The target was the dinitrogenase iron-molybdenum cofactor biosynthesis protein from Candidatus Verstraetearchaeota, possibly a single domain of it.

Target sequence: MKLAIVTDDGVNVSKHFGRAPYYLVVEVEGSSIKEKRLVPKLGHGQFHHGAHQQESRGPHMGSDQKHRAIINPISDCQVVICGGMGMGAYQSLILNGIRPIITNIDRAEEAIDAYLNGRIEDHPELIH

Starting nanobody, numbered sequentially like the target: QVQLVESGGGLVQAGDSLRLSCAASGRSVRFYDMGWFRQALGKEREFVAVIDRFRGETYYTDSVKGRFTISRDNAKNTVYLQMNSLKPEDTAVYYCARTNIYRPDIQSEADIYKYWGQGTQVTVSS

Computed backbone of the complex, before any changes:
């Protein structure tokens, strides 16, 4: 199975799902880590936020389109761990079959260990 | 502040049905795994049923499968246990519980549940 940690630097859990530039993707067999790799993630700065698309005269890119583009690189992951996200991103992950876990753990390695030991806590109050 | 308040218990005869309710305060039940546990006199608390927050999947202990149904109503912030074909061995105090811990293999373990109701008595006479 695979889990993804949303991160700015490969070391720390990001508190900002939409802005973070990376997923740390961890492949797990049982409770053993088989592989970790840093995967580029689309962030807010990589989307058009207005009518500046060559063919667009309409409103900003919708949050559903943005979330699908952000989620696509981890579509084979069962779990995503982040320190915070918007309700729209949270719901989009669930709709795409990816379990969101919102953690107050700062270090990615500690969050992975908490997940593998079966004691990671979810903090839905950190949804913004 | 999370409060879980069970209701709907009572004295019934074997073969009767009851519906238990668990009214939750605070954040919506949709964000948590919600479970029912029971404790008969002189016994340890045992798992009955759980509804998963992710996709609403349900799991039951073997002795209640086909007779009990857990459900939720997110608009009312309430979880239900429909109990059909009640037996004397179903006599217990029934507890609603909530967890924010993710453990895919052991949602039936009471020790991951941090918040508990006060319980409602169900007594099934023969």
């Amino acid at each position: 199975m695979k889990l993804a940690i949303v991160t700015d630097d490969g070391v720390n859990v990001s508190k900002h799902f939409g802005r973070a530039p990376y997923y740390l993707v961890v492949e797990v067999e049982g409770s053993s880590i088989k592989e970790k790799r840093l995967v580029p993630k689309l962030g807010h700065g990589q989307f058009h936020h207005g009518a500046h698309q060559q063919e667009s005269r309409g409103p900003h890119m919708g949050s559903d389109q943005k979330h699908r583009a952000i989620i696509n690189p981890i579509s084979d992951c069962q779990v995503v761990i982040c320190g915070g996200m918007g309700m729209g991103a949270y719901q989009s992950l669930i709709l795409n079959g990816i379990r969101p876990i919102i953690t107050n753990i700062d270090r990615a390695e500690e969050a992975i260990d908490a997940y593998l030991n079966g004691r990671i806590e979810d903090h839905p109050e950190l949804i913004h | 502040q999370v409060q879980l308040v069970e209701s709907g218990g009572g004295l019934v005869q074997a073969g009767d049905s009851l519906r238990l309710s668990c009214a939750a305060s605070g954040r919506s039940v949709r964000f948590y795994d919600m479970g029912w546990f029971r404790q008969a006199l002189g016994k340890e608390r045992e798992f009955v049923a759980v509804i998963d927050r992710f996709r609403g999947e349900t799991y039951y202990t073997d002795s209640v499968k086909g007779r009990f149904t857990i459900s939720r109503d997110n608009a009312k912030n309430t979880v239900y246990l429909q109990m059909n074909s009640l037996k004397p061995e179903d006599t217990a105090v029934y507890y609603c519980a909530r967890t924010n811990i993710y453990r895919p293999d052991i949602q039936s373990e009471a020790d991951i549940y941090k918040y508990w109701g006060q319980g409602t008595q169900v007594t099934v006479s023969s």

Every structure and every binding outcome below was computed by structure prediction; none was measured.

## R30S + I101V

The first step joined two substitutions in the starting design, R30S in CDR1 and I101V in CDR3. R30 had only grazed the target's M87 and Q91, whereas I101 packed against the target's R119. Provided R30S + I101V was present, the binder's hold on the target was predicted to loosen. S30 made no lasting contact, and V101 made only faint contact with G118, I120 and E121. The smaller valine probably filled its site less well, though the two changes were not separated. The starting design remained the running best.

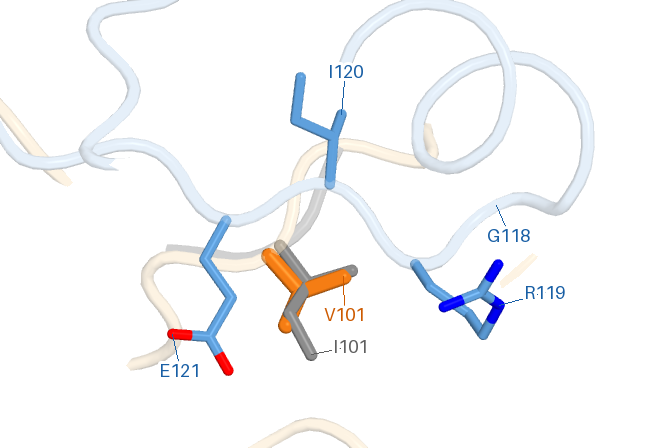
Close-up of I101V near the target's G118, R119, I120 and E121, with the old side chain gray, the new one orange and the target's residues blue. The close-ups each come from a single predicted structure, whose polar contacts are dashed; the discussion ignores those that don't recur across predictions.

## F31Y + R53T

F31 in CDR1 packed against the target's M87, Y90, P124 and I127. R53 in CDR2 formed a salt bridge with the target's D122, although it also sat close to the like-charged R99. In the F31Y + R53T variant, recognition of the target was predicted to be far poorer than in the running best. Y31 kept all four of F31's contacts, but T53 merely brushed Y90 and R99. The salt bridges from D52 to R99 and from K114 to E121 also disappeared, as did F54's contact with P100. Uncharged threonine could not replace the pairing with D122, which may explain much of the loss. Neither substitution was kept.

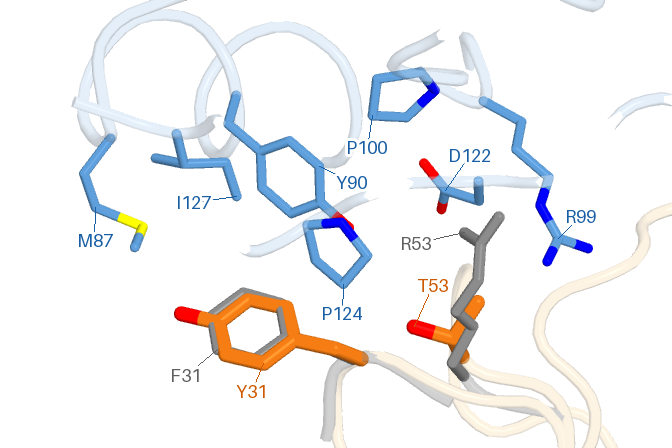
Close-up of F31Y and R53T beside the target's M87, Y90, R99, P100, D122, P124 and I127.

## R27Q + Y102R

R27 in CDR1 packed against the target's P124 and E125. Y102 in CDR3 packed against R99, I101 and Y115, and its backbone hydrogen-bonded to that of I120. The binder with R27Q + Y102R was predicted to be a much weaker hit than the running best. R102 kept the backbone bond and the contact with I101, but lost Y115 and lay near R99. Q27 only grazed its old partners, F31 lost I127, and F54 lost G97 and I98. Repulsion between two arginines is a likely contributor. The running best was unchanged.

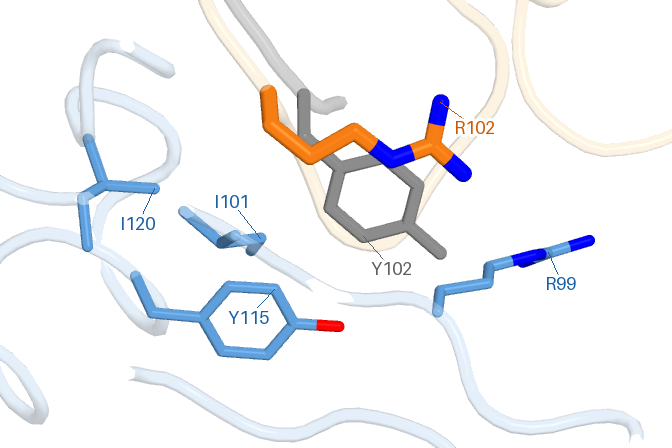
Close-up of Y102R with the target's R99, I101, Y115 and I120.

## Y102L + D111E

The next step returned to Y102, with the same contacts as before, and paired it with D111, a CDR3 residue that made no steady contact with the target. Affinity of the binder for the target following Y102L + D111E, with the running best as reference, was predicted to decrease sharply. The model found no reliable placement for the variant, so no new contacts could be read. Leucine is greasy but lacks an aromatic ring, which may be what this site missed. Both substitutions were dropped.

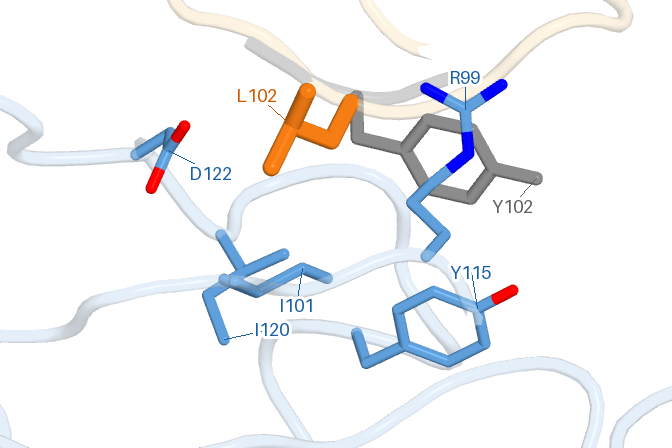
Close-up of Y102L with the target's R99, I101, Y115, I120 and D122.

## R53S + D111K

Here R53, with its salt bridge to the target's D122, was replaced together with the non-contacting D111. The R53S + D111K variant was predicted to bind less strongly. S53 hydrogen-bonded to R99, and D33 gained a salt bridge with the same residue, while K111 touched nothing steadily. Against this, F54 lost P100, and Y102 lost both Y115 and its backbone bond to I120. Serine has no charge with which to hold D122, a plausible part of the cost. The running best stood.

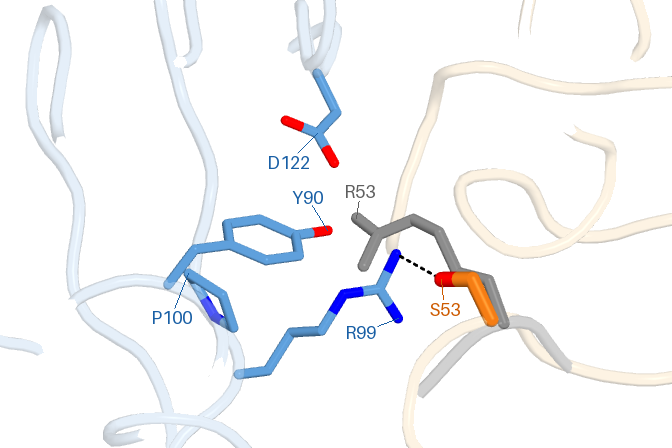
Close-up of R53S with the target's Y90, R99, P100 and D122.

## R53I + I101D

This step altered R53, the partner of D122, and I101, which packed against R119. Binding of the binder after R53I + I101D was predicted to be far worse than that of the running best. Again no trustworthy pose emerged. Isoleucine cannot form a salt bridge with D122, and aspartate gives up the greasy surface of I101; either could have contributed, and the pair does not say which. Neither was carried forward.

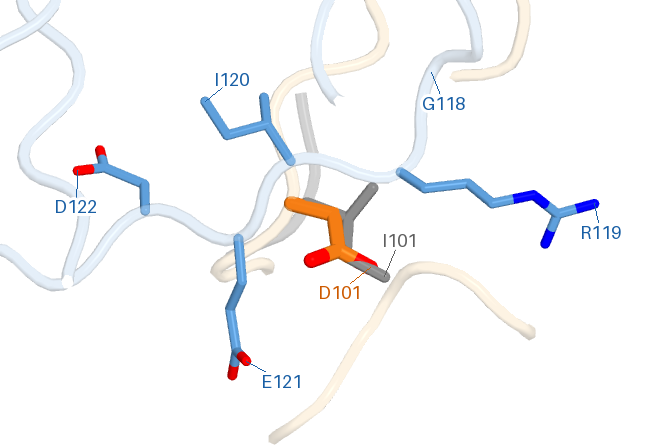
Close-up of I101D with the target's G118, R119, I120, E121 and D122.

## D105N

D105, in CDR3, made no steady contact with the target. Provided D105N was present, the binder's hold on the target was predicted to tighten. N105 made no steady contact either, so the interface does not explain the gain. The substitution removed a negative charge, but how that helped is unclear. D105N was adopted into the running best.

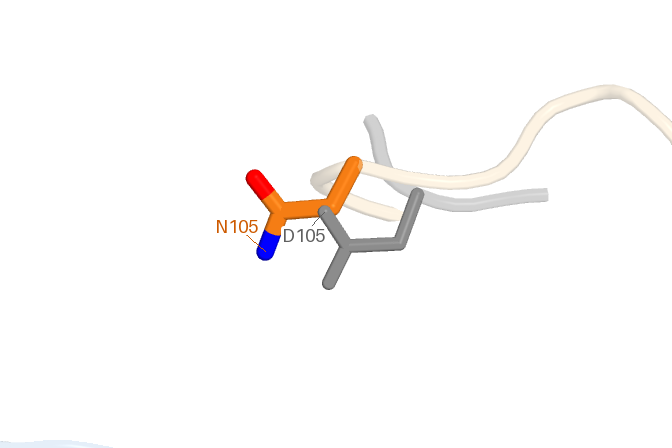
Close-up of D105N, with no target residue near enough to be drawn.

## F31M

F31 was then changed alone, from its position against the target's M87, Y90, P124 and I127. In the F31M variant, recognition of the target was predicted to be far poorer than in the running best. M31 still packed against Y90 and P124 but lost M87 and I127. Methionine is greasy but not aromatic, and it probably covered this patch less completely. F31 was retained.

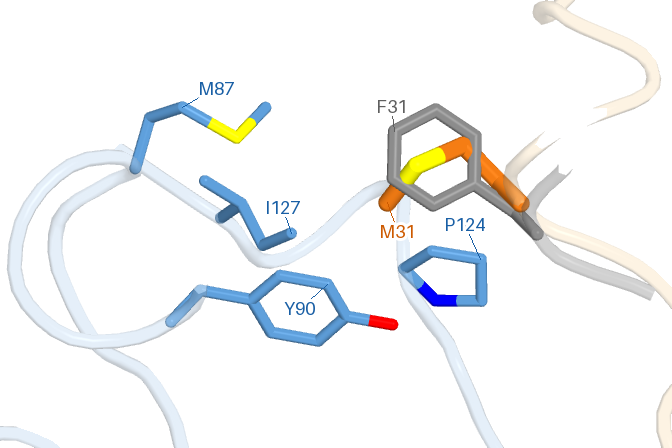
Close-up of F31M with the target's M87, Y90, P124 and I127.

## R55Y + P104D

R55 in CDR2 had no steady contact, while P104 in CDR3 packed against the target's Y115. The binder with R55Y + P104D was predicted to be a stronger hit than the running best. The side chain of Y55 hydrogen-bonded to the backbone of I94 and packed against I94 and R99. D104 hydrogen-bonded to Y115 and still packed against it. I101 gained E121 and Y102 gained V79, although D52 lost its salt bridge with R99 and F54 lost G97. The new polar and aromatic contacts probably outweighed those losses, with the share of each substitution unresolved. Both were carried forward.

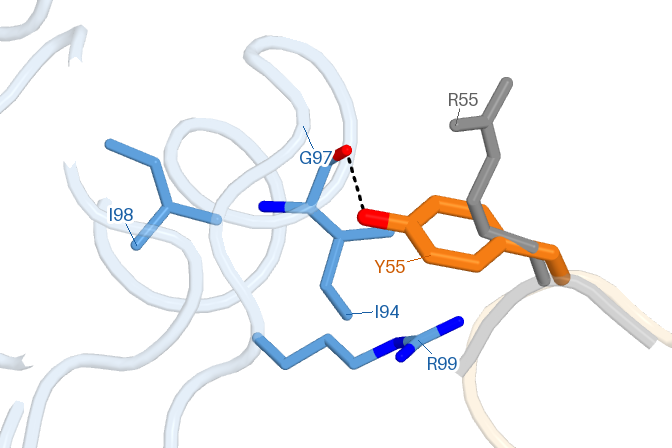
Close-up of R55Y with the target's I94, G97, I98 and R99.

## R27Y + D104S

R27 packed against P124 and E125, and the newly adopted D104 hydrogen-bonded to Y115. Affinity of the binder for the target following R27Y + D104S, with the running best as reference, was predicted to be maintained. Yet Y27 made no steady contact and S104 only skimmed Y115. The contacts given up may have mattered little, or the two effects may have offset each other. The running best was left as it was.

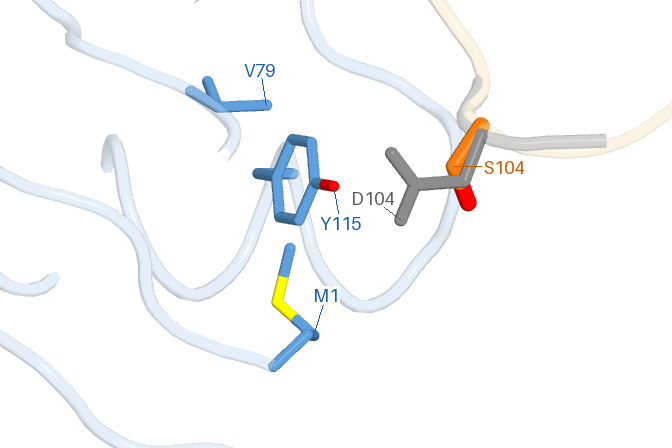
Close-up of D104S with the target's M1, V79 and Y115.

## Y102E

By now Y102 packed against V79, R99, I101, Y115 and I120, besides its backbone bond to I120. This step changed it alone. The Y102E variant was predicted to bind far less strongly. No dependable pose was found, so the new contacts are unknown. Loss of the broad aromatic surface is the likeliest reason. Y102 was kept.

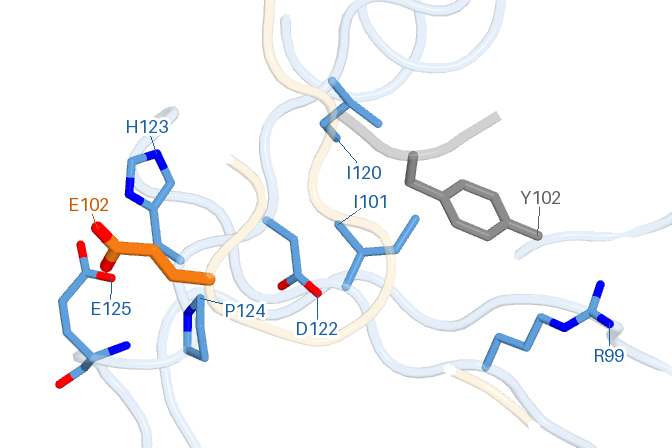
Close-up of Y102E, laid onto the earlier design's pose, with the target's R99, I101, I120, D122, H123, P124 and E125.

## Y102K + R103H

Y102 was replaced once more, together with its neighbor R103, whose side chain hydrogen-bonded to the backbone of the target's G118 and packed against that residue. Binding of the binder after Y102K + R103H was predicted to be far worse than that of the running best. The model settled on no clear pose. Lysine offers no ring and would bring a positive charge toward R99, so it probably suited the site poorly; the part played by H103 is unknown. Both were rejected.

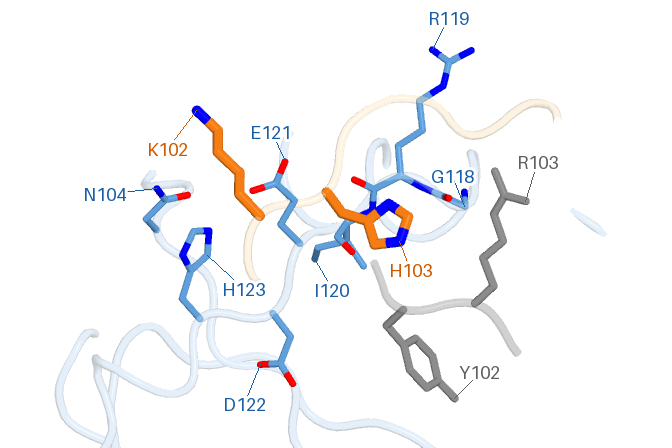
Close-up of Y102K and R103H, laid onto the earlier design's pose, with the target's N104, G118, R119, I120, E121, D122 and H123.

## I106P + Q107N

I106 and Q107, both in CDR3, had no steady contact with the target. Provided I106P + Q107N was present, the binder's hold on the target was predicted to tighten. P106 and N107 made no steady contact either, so the interface gives no reason for the gain, nor can it be divided between them. Both joined the running best.

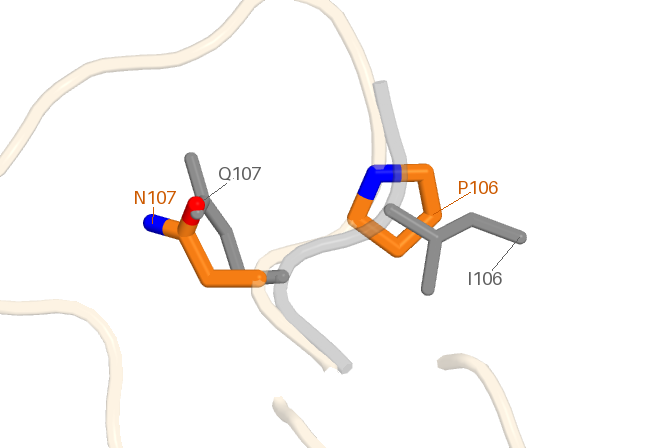
Close-up of I106P and Q107N, with no target residue near enough to be drawn.

## Y102E, on the updated design

The same substitution was repeated on the new running best, where Y102 had the same wide set of contacts. In the Y102E variant, recognition of the target was predicted to be far poorer than in the running best. This time a pose was available. E102 formed a salt bridge with R99 and kept I101 and the backbone bond to I120, but its packing against V79, Y115 and I120 was gone. Nearby, R103 lost its hydrogen bond to G118, and D104 traded its packing on Y115 for a salt bridge with R99. The added charge pairing apparently did not repay the lost aromatic surface. Y102 stayed.

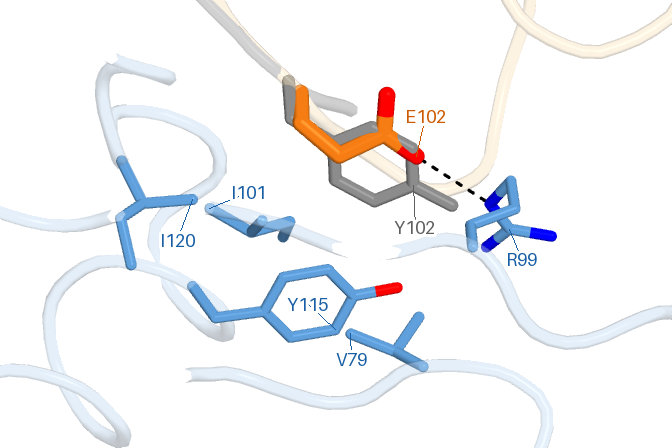
Close-up of Y102E with the target's V79, R99, I101, Y115 and I120.

## R53E + F54Y

R53 held D122 by a salt bridge, and its CDR2 neighbor F54 packed against the target's I94, R99, P100 and I101. The binder with R53E + F54Y was predicted to be a much weaker hit than the running best. No credible pose was returned. Glutamate would set a negative charge against D122, a probable source of repulsion, while the effect of Y54 cannot be isolated. Neither was retained.

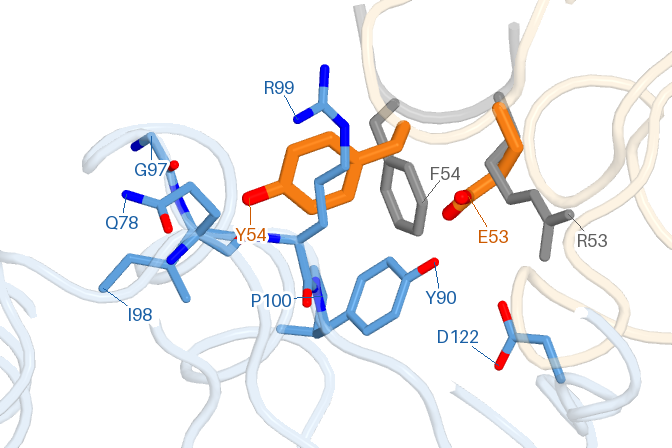
Close-up of F54Y and R53E, laid onto the earlier design's pose, with the target's Q78, Y90, G97, I98, R99, P100 and D122.

## F54W + N100Y

F54 had the contacts just described. N100 in CDR3 packed against E121 and bonded to the backbone of D122 through both its own backbone and its side chain. Affinity of the binder for the target following F54W + N100Y, with the running best as reference, was predicted to decrease sharply. W54 kept I94, R99 and P100 but lost I101; Y100 kept E121 and the backbone bond but not the side-chain one. Both new residues are bulkier, which may have disturbed the fit. The running best did not change.

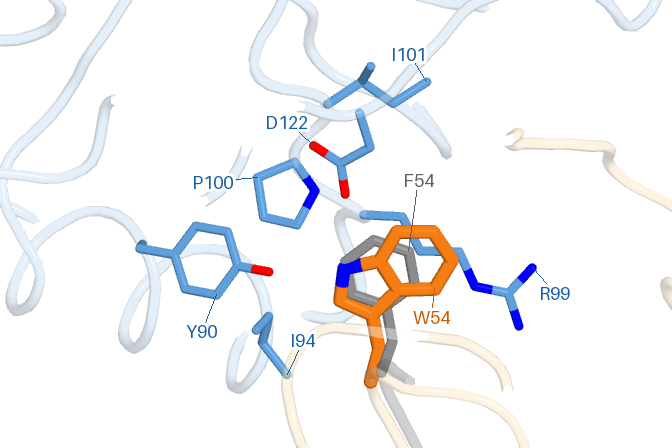
Close-up of F54W with the target's Y90, I94, R99, P100, I101 and D122.

## K114Y

K114, in CDR3, formed a salt bridge with the target's E121. The K114Y variant was predicted to bind about as strongly. Y114 made no steady contact, which suggests that the salt bridge had added little. K114 was kept.

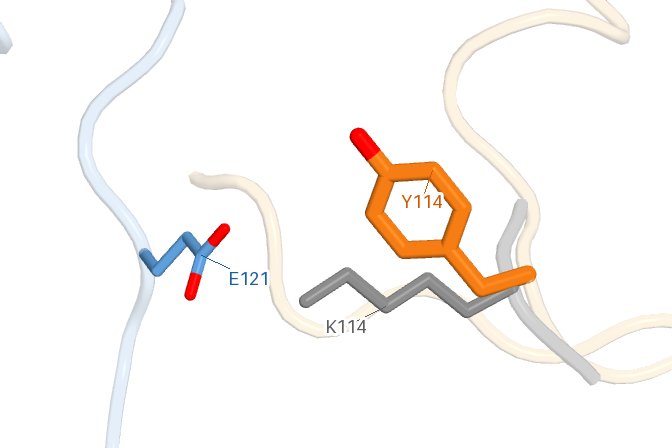
Close-up of K114Y with the target's E121.

## The best design

The overall best was the design reached with I106P + Q107N, which also carried D105N, R55Y and P104D. It was predicted to bind far more strongly than the starting design.

Best design: QVQLVESGGGLVQAGDSLRLSCAASGRSVRFYDMGWFRQALGKEREFVAVIDRFYGETYYTDSVKGRFTISRDNAKNTVYLQMNSLKPEDTAVYYCARTNIYRDNPNSEADIYKYWGQGTQVTVSS

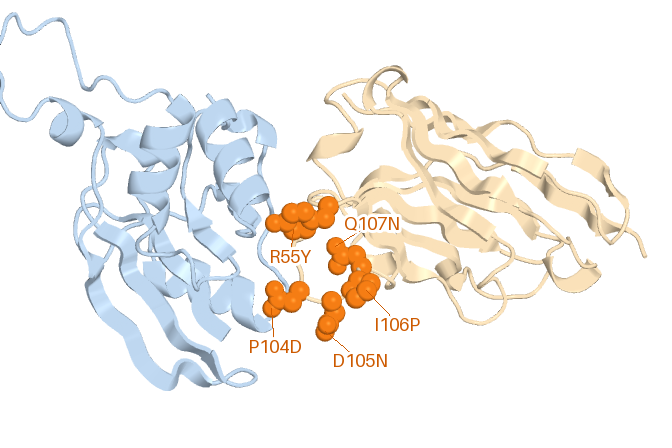
The whole complex, with the target pale blue, the binder pale orange and the side chains that differ from the start shown as orange spheres.

## What this target wants from a binder

The predictions favor an aromatic residue at 102, set among V79, R99, I101, Y115 and I120. Leucine, arginine, lysine and glutamate all fared far worse there, and glutamate did so alone, even with a salt bridge to R99. Position 31 favors phenylalanine against M87, Y90, P124 and I127; methionine alone was far worse, while tyrosine was tried only in a pair.

Position 53 appears to want a positive charge facing D122. Threonine, serine, isoleucine and glutamate all came with losses, though always beside another substitution. The same doubt covers F54, which packs on I94, R99, P100 and I101, and N100, which bonds to the backbone of D122: bulkier residues at both were tried only together. At 101, isoleucine looks preferable to valine or aspartate, again from paired evidence.

Tyrosine at 55 and aspartate at 104 came in together with a gain, adding contacts to I94, R99 and Y115, but serine at 104 was tolerated alongside R27Y. The salt bridge from K114 to E121 seems dispensable. Finally, the gains from D105N and from I106P + Q107N show that CDR3 positions without target contacts can still matter to the prediction, for reasons the contacts do not reveal.